The binder covers a stretch of beta strands on a bacterial PadR family transcriptional regulator, along with one spot on a helix. This surface offers a tryptophan and an isoleucine for hydrophobic packing, set among polar side chains and several arginines.

Target sequence: MQLTKAADVMQGTLDMLILKALAIEPTHGWGISDRIQRMSRDVFRIGQGSIYPALHRFDNRGWVTSYWRTTENNRIARYYELTAAGRHALTEEIARWRGYTGAVDLVIGAGQQQSIS

Starting design, a 91-residue minibinder: SEENVSEEEAEYLVKVLKDLILKNMSKEDAIKVLEKLEKEKDKKKRLEILVELANKMQKEGGKKLDKKDIEYLQKLPHRAVKELINAVKNN

The predicted pose of the binder on its target:
């Protein structure tokens, strides 16, 4: 099943994915989208309409810096790079996510009979 | 032979850009970058020089040029760049 409903990604999950993509290497908005899609094996296809508002929030929080760079085809793009604060924020978001999903898994698994002995 | 902007637009832009540049980067750095731009005829390399200028103004003065600003500067005719250099030097 292909998840073409990436727009339904929760706000906190979206931010974590974008921060993770930037932690690999500075890149532009399309690079973030492509990186998330590739890393998720096409499960997430996050459009620019979601990515740029998140980058604006990150800039306001001091989590990213940005600069212009030329790209192929004689064009320019705005590149984003995590700051130390942004890397810390990513670590906190990942920890929060793992706690959340762990708790969900406990509830989902409650009362299930173990089929393997 | 074709102008990217009108003569009147070029004159106005030189005045505005001089003030913007001098408020946001050192005169010495500005002259160096603009002289590179004046000498360069290759469109791709000219764009790289304009990106350098925009990033220097952001780093030194915090001023962010948007994408349209950089693309508009790429349309400046050679004479406008030379006038801008002279205007910066004379300030």
């Amino acid at each position: 099943m292909q998840l073409t409903k990436a727009a339904d990604v929760m706000q906190g999950t979206l931010d974590m994915l974008i921060l993770k993509a930037l932690a690999i290497e500075p890149t532009h908005g399309w690079g973030i989208s492509d990186r998330i899609q590739r890393m998720s094996r096409d499960v997430f296809r996050i459009g620019q309409g979601s990515i740029y508002p998140a980058l604006h929030r990150f800039d306001n929080r001091g989590w990213v810096t940005s600069y212009w760079r030329t790209t192929e085809n004689n064009r320019i793009a705005r590149y984003y790079e995590l700051t130390a604060a942004g890397r810390h924020a990513l670590t906190e978001e990942i920890a929060r996510w793992r706690g959340y999903t762990g708790a969900v898994d406990l509830v989902i698994g409650a009362g299930q009979q173990q089929s393997i002995s | 032979s074709e102008e990217n902007v009108s003569e009147e637009e070029a004159e106005y832009l030189v005045k505005v850009l001089k003030d913007l540049i001098l408020k946001n980067m050192s005169k010495e750095d500005a002259i160096k970058v603009l002289e590179k731009l004046e000498k360069e005829k290759d469109k791709k390399k000219r764009l790289e020089i304009l990106v350098e200028l925009a990033n220097k103004m952001q780093k030194e003065g915090g001023k962010k040029l948007d994408k349209k600003d950089i693309e508009y500067l790429q349309k400046l005719p050679h004479r406008a760049v030379k006038e801008l250099i002279n205007a910066v030097k004379n300030n």

The binder lays its third and fourth helices, and the loop between them, over target Trp68, Ile76 and their neighbours. All structures here are computed, and every binding outcome is inferred from them rather than measured.

## Lys43 to Leu

With the starting design as the baseline, Lys43 to Leu leaves predicted affinity about the same. This lysine in the binder's third helix only grazes target Asn74, so there is probably little to lose. The mutant cannot be placed reliably on the target, and the lysine stays.

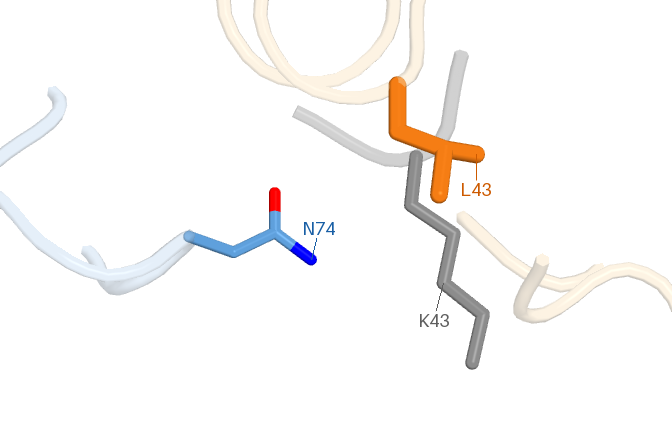
Lys43 to Leu beside target Asn74, with the old side chain in gray, the new one in orange and the target in blue. In every panel, a dashed line is a polar contact in that particular model; the description keeps to bonds found in a majority of the models.

## Asn55 to Met

Once Asn55 to Met is introduced, the modelled interaction weakens. Binder Asn55, also in the third helix, rests against target Tyr67 and Trp68 and hydrogen-bonds to the Trp68 backbone. The mutant's pose is uncertain, but methionine lacks the amide that makes this bond, a likely reason for the loss.

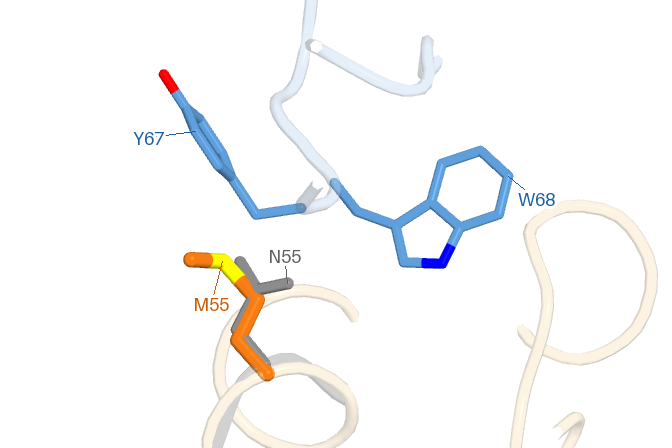
Asn55 to Met, overlaid on the earlier pose, with target Tyr67 and Trp68.

## Val51 to Asn

For the Val51 to Asn mutant, predicted affinity falls. Binder Val51 sits one helical turn from Asn55 and packs against target Trp68 and Thr70. No dependable pose emerges for the mutant, though a polar amide is plausibly a poor substitute for methyl groups beside the tryptophan ring.

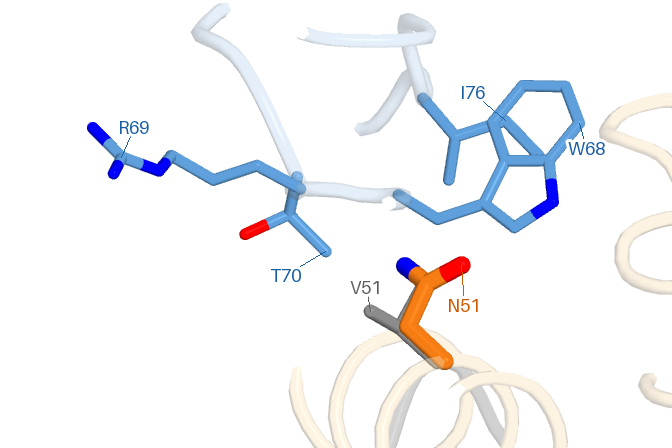
Val51 to Asn, overlaid on the earlier pose, with target Trp68, Arg69, Thr70 and Ile76.

## Val51 to Tyr

If Val51 to Tyr goes ahead, the starting design is expected to remain the better binder. A large ring may not fit where valine meets target Trp68 and Thr70, although the tyrosine's own contacts are unresolved. Together with the asparagine result, this suggests a site for something small and nonpolar.

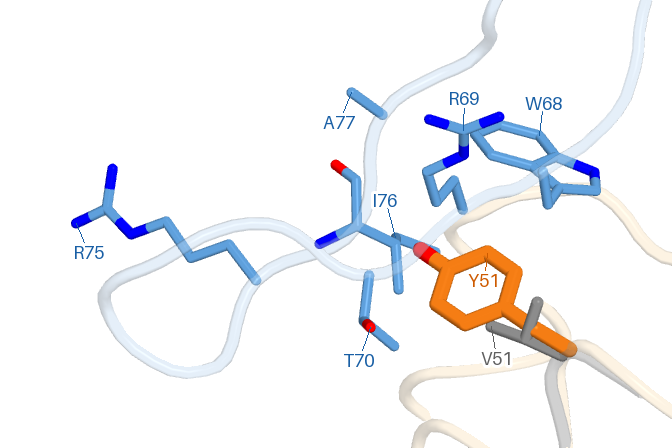
Val51 to Tyr, overlaid on the earlier pose, with target residues including Trp68, Thr70 and Ile76.

## Asn55 to Phe

Asn55 to Phe is predicted to be affinity-lowering. Phenylalanine might seem a natural partner for target Tyr67 and Trp68, but no trustworthy pose shows such a pairing. Like methionine, its side chain cannot hydrogen-bond to the target backbone, and extra hydrophobic surface apparently does not compensate.

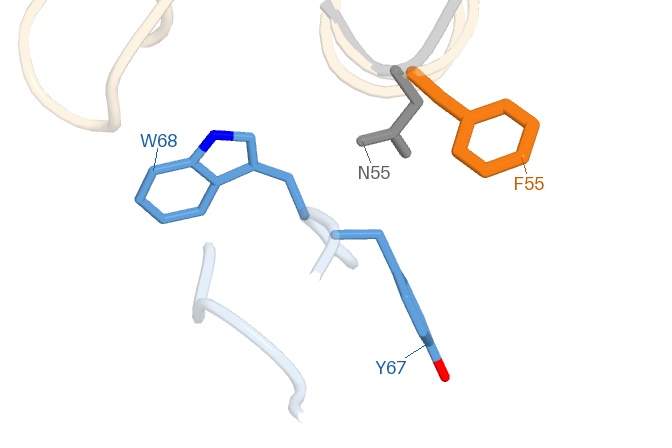
Asn55 to Phe, overlaid on the earlier pose, with target Tyr67 and Trp68.

## Leu47 to Val

Against the starting design, Leu47 to Val lowers computed affinity. From the binder's third helix, Leu47 nestles among target Thr70, Asn74, Arg75 and Ile76. Valine is shorter and less comfortable in a helix. Either could matter, and without a reliable pose the cause stays open.

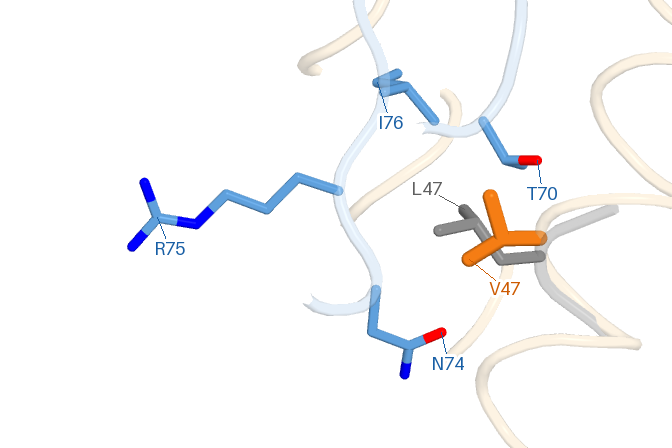
Leu47 to Val, overlaid on the earlier pose, with target Thr70, Asn74, Arg75 and Ile76.

## Ile70 to Val

Once Ile70 to Val is introduced, the predicted interaction strengthens. This position in the binder's fourth helix touches target Trp68 and Ile76 both before and after the mutation, so the differences lie around it. Binder Val51 gains packing with target Arg69 and Ile76, and binder Glu48 gains a hydrogen bond to target Thr70. Meanwhile, binder Leu65 loses its backbone hydrogen bond to target Trp68, and binder Lys67 eases away from Trp68 and Ile76.

Trimming one carbon may let the third helix settle more closely. This mutant becomes the best design so far, and Val70 is carried forward.

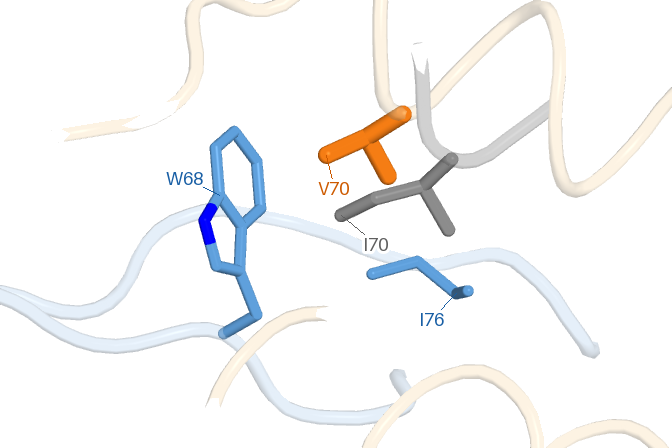
Ile70 to Val with target Trp68 and Ile76.

## Leu47 to Phe

For the Leu47 to Phe mutant, predicted affinity falls sharply relative to the best design so far. Hydrophobicity alone seems insufficient here, as a flat, rigid ring may not match the contour leucine fills between target Thr70 and Ile76. The mutant's placement is too uncertain to confirm that.

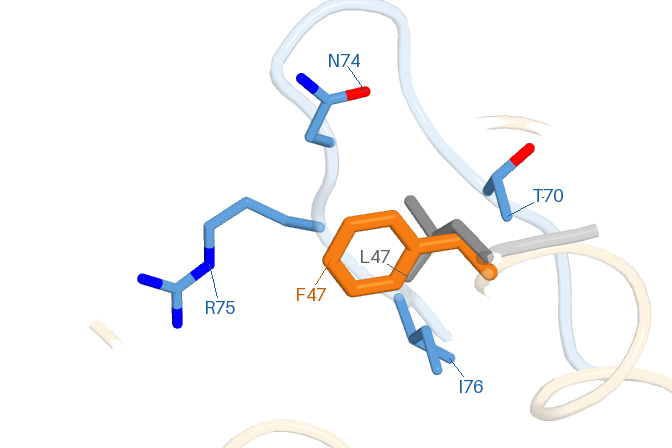
Leu47 to Phe with target Thr70, Asn74, Arg75 and Ile76.

## Leu47 to His

If Leu47 to His is made, the best design so far is expected to bind far better than the mutant. Histidine could in principle hydrogen-bond to target Thr70 or Asn74, but no convincing pose appears. A polar ring probably cannot reproduce leucine's packing.

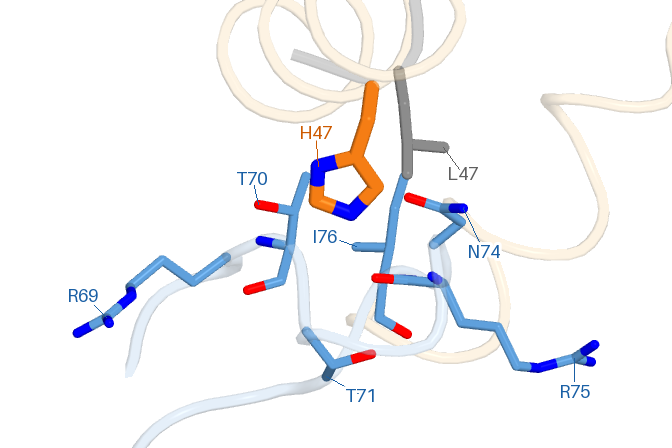
Leu47 to His, overlaid on the earlier pose, with target residues including Thr70, Asn74, Arg75 and Ile76.

## Leu47 to Trp

Leu47 to Trp is computed to be affinity-lowering. Again, the contacts that replace leucine's cannot be established. Tryptophan is the largest ring tried here, yet it costs less than phenylalanine or histidine, so size alone does not explain the order. All four replacements point to a preference for leucine's particular shape.

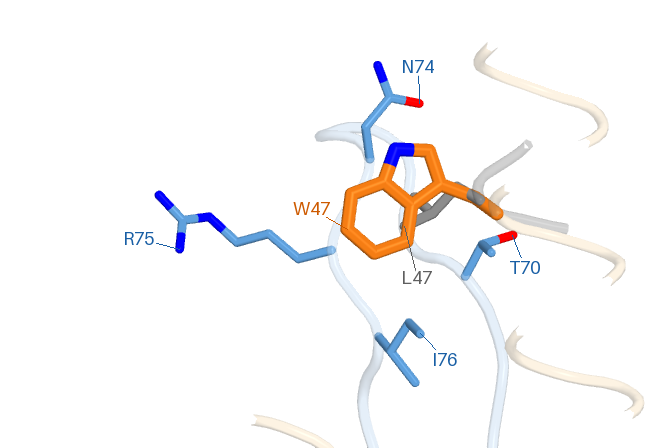
Leu47 to Trp with target Thr70, Asn74, Arg75 and Ile76.

## Glu48 to Gln

With the best design so far as the baseline, Glu48 to Gln lowers predicted affinity. The glutamate, in the binder's third helix, leans on target Thr70 and hydrogen-bonds to it, whereas glutamine hardly reaches it. The two are nearly the same shape, so the charged carboxylate may simply be the better hydrogen-bond acceptor.

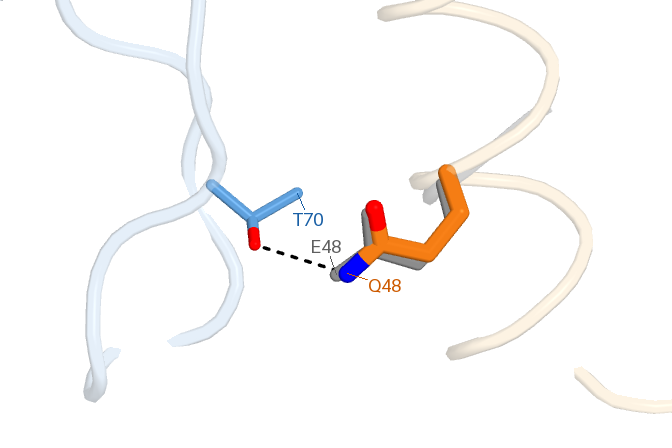
Glu48 to Gln with target Thr70.

## Gln58 to Glu

Once Gln58 to Glu is introduced, the modelled interaction strengthens greatly. In the best design so far, this third-helix glutamine hydrogen-bonds to target Trp68 and to the backbone of target Ser66. Glutamate keeps the Trp68 bond, gives up the other and forms a salt bridge with target Arg78.

The new charge pair appears to outweigh the losses, which include a backbone hydrogen bond from binder Leu65 to that arginine. Glu58 is carried forward with Val70.

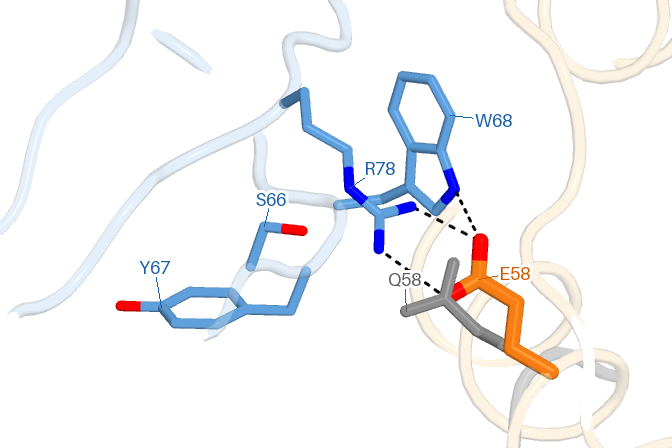
Gln58 to Glu with target Ser66, Tyr67, Trp68 and Arg78.

## Lys44 to Tyr

For the Lys44 to Tyr mutant, predicted affinity drops steeply. The lysine, in the binder's third helix, only brushes target Asn74 at this stage, and tyrosine finds no lasting partner. The whole binder shifts, and its Gln74 loses packing against target Ile76. That shift may account for the drop, but the local contacts do not explain why it happens.

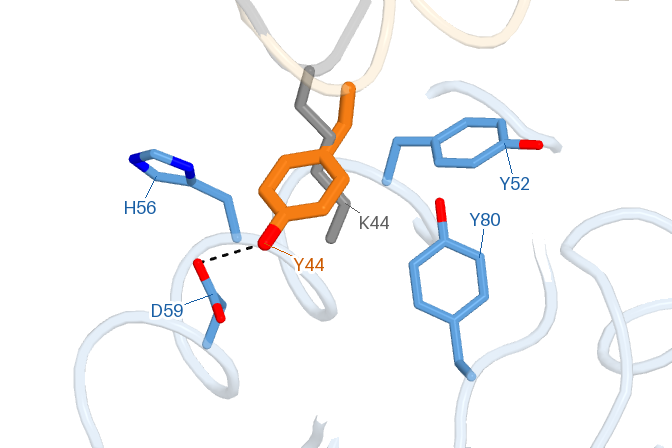
Lys44 to Tyr, with the old binder overlaid on the new pose and target Tyr52, His56, Asp59 and Tyr80 drawn.

## Asn55 to Pro

If Asn55 to Pro goes ahead, the best design so far remains the better predicted binder by a wide margin. Proline cannot supply asparagine's hydrogen bond to the backbone of target Trp68, and it also tends to break helices. The mutant has no settled pose, but distortion of the third helix could add to the damage.

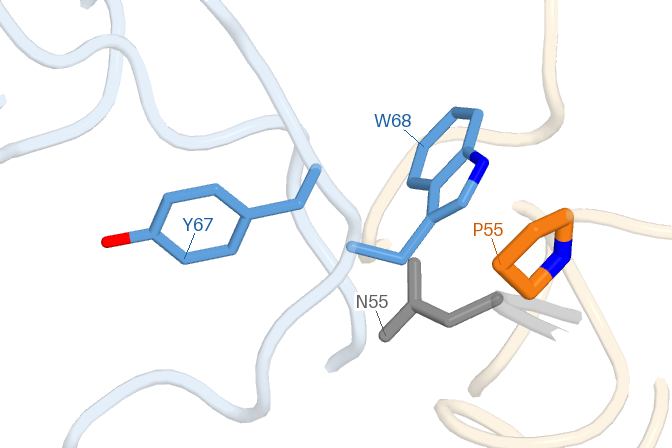
Asn55 to Pro, overlaid on the earlier pose, with target Tyr67 and Trp68.

## Val51 to Leu

Val51 to Leu is predicted to be strongly affinity-lowering. Leucine touches target Trp68, Arg69 and Ile76 just as valine does, but its neighbours change. Binder Leu47 loses target Asn74 and Arg75, and binder Ala54 loses target Trp68.

There are gains too: binder Lys44 and Asn55 pack against target Asn74 and Tyr67 respectively, and binder Leu65 recovers its backbone hydrogen bond to Trp68. These apparently fall short. The longer side chain may prop the helix away from its closest fit.

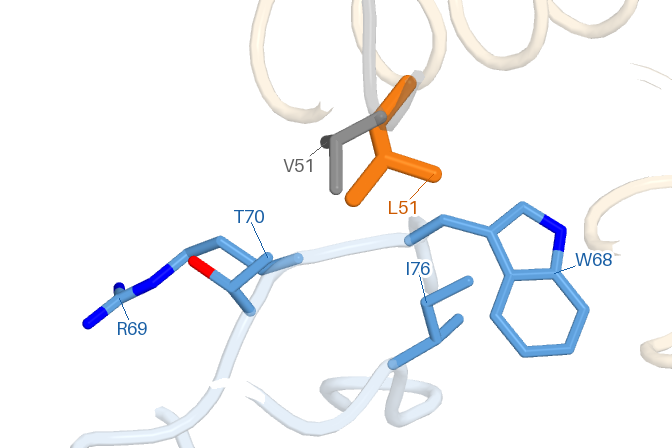
Val51 to Leu with target Trp68, Arg69, Thr70 and Ile76.

## Lys67 to Glu

Compared with the best design so far, Lys67 to Glu raises predicted affinity. The lysine, in the binder's fourth helix, only skims target Trp68, while glutamate packs against it. Reversing the charge may also suit this arginine-rich surface, although no new salt bridge appears. The mutation is kept.

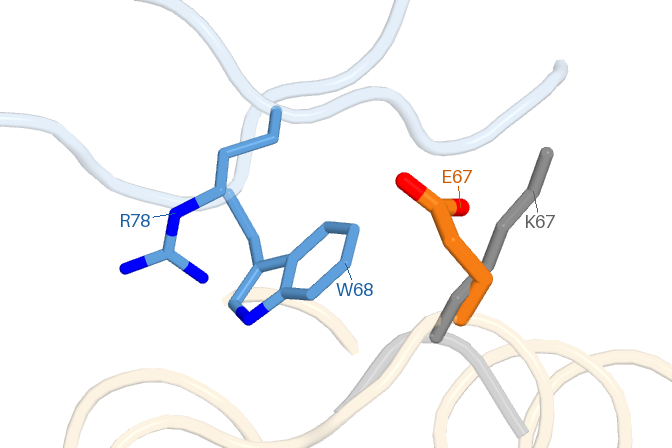
Lys67 to Glu with target Trp68 and Arg78.

## What this target wants

The best design overall combines Ile70 to Val, Gln58 to Glu and Lys67 to Glu, and is predicted to bind far better than the starting design.

Final sequence: SEENVSEEEAEYLVKVLKDLILKNMSKEDAIKVLEKLEKEKDKKKRLEILVELANKMEKEGGKKLDEKDVEYLQKLPHRAVKELINAVKNN

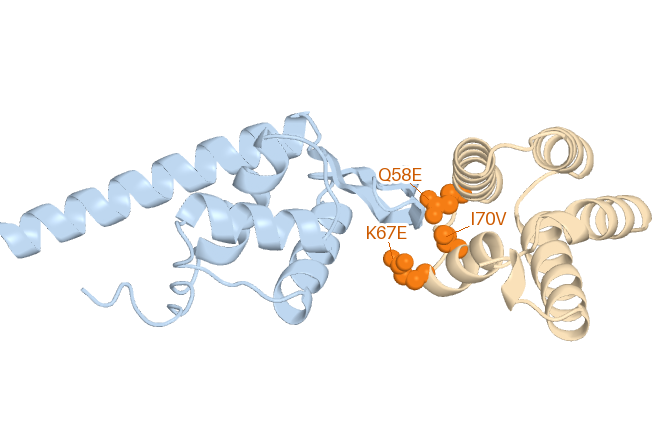
The final complex, with the target in pale blue, the binder in pale orange and the side chains that differ from the start as orange spheres.

The predictions favor compact, closely fitted nonpolar side chains over target Trp68 and Ile76: leucine at binder position 47 and valines at 51 and 70, with Ala54 alongside. Around these, they favor hydrogen bonds to the target backbone, above all from binder Asn55 to Trp68. Binder Gln74 makes a similar bond to target Ile76, though its contribution is untested.

They also favor glutamate at binder positions 48, 58 and 67, most clearly at 58, where it pairs with target Arg78. A further, untested salt bridge joins binder Lys64 to target Asp59.

The binder changes to avoid, by the same predictions, are rings or a shorter side chain at 47, larger or polar residues at 51, side chains that cannot hydrogen-bond at 55, and tyrosine at 44.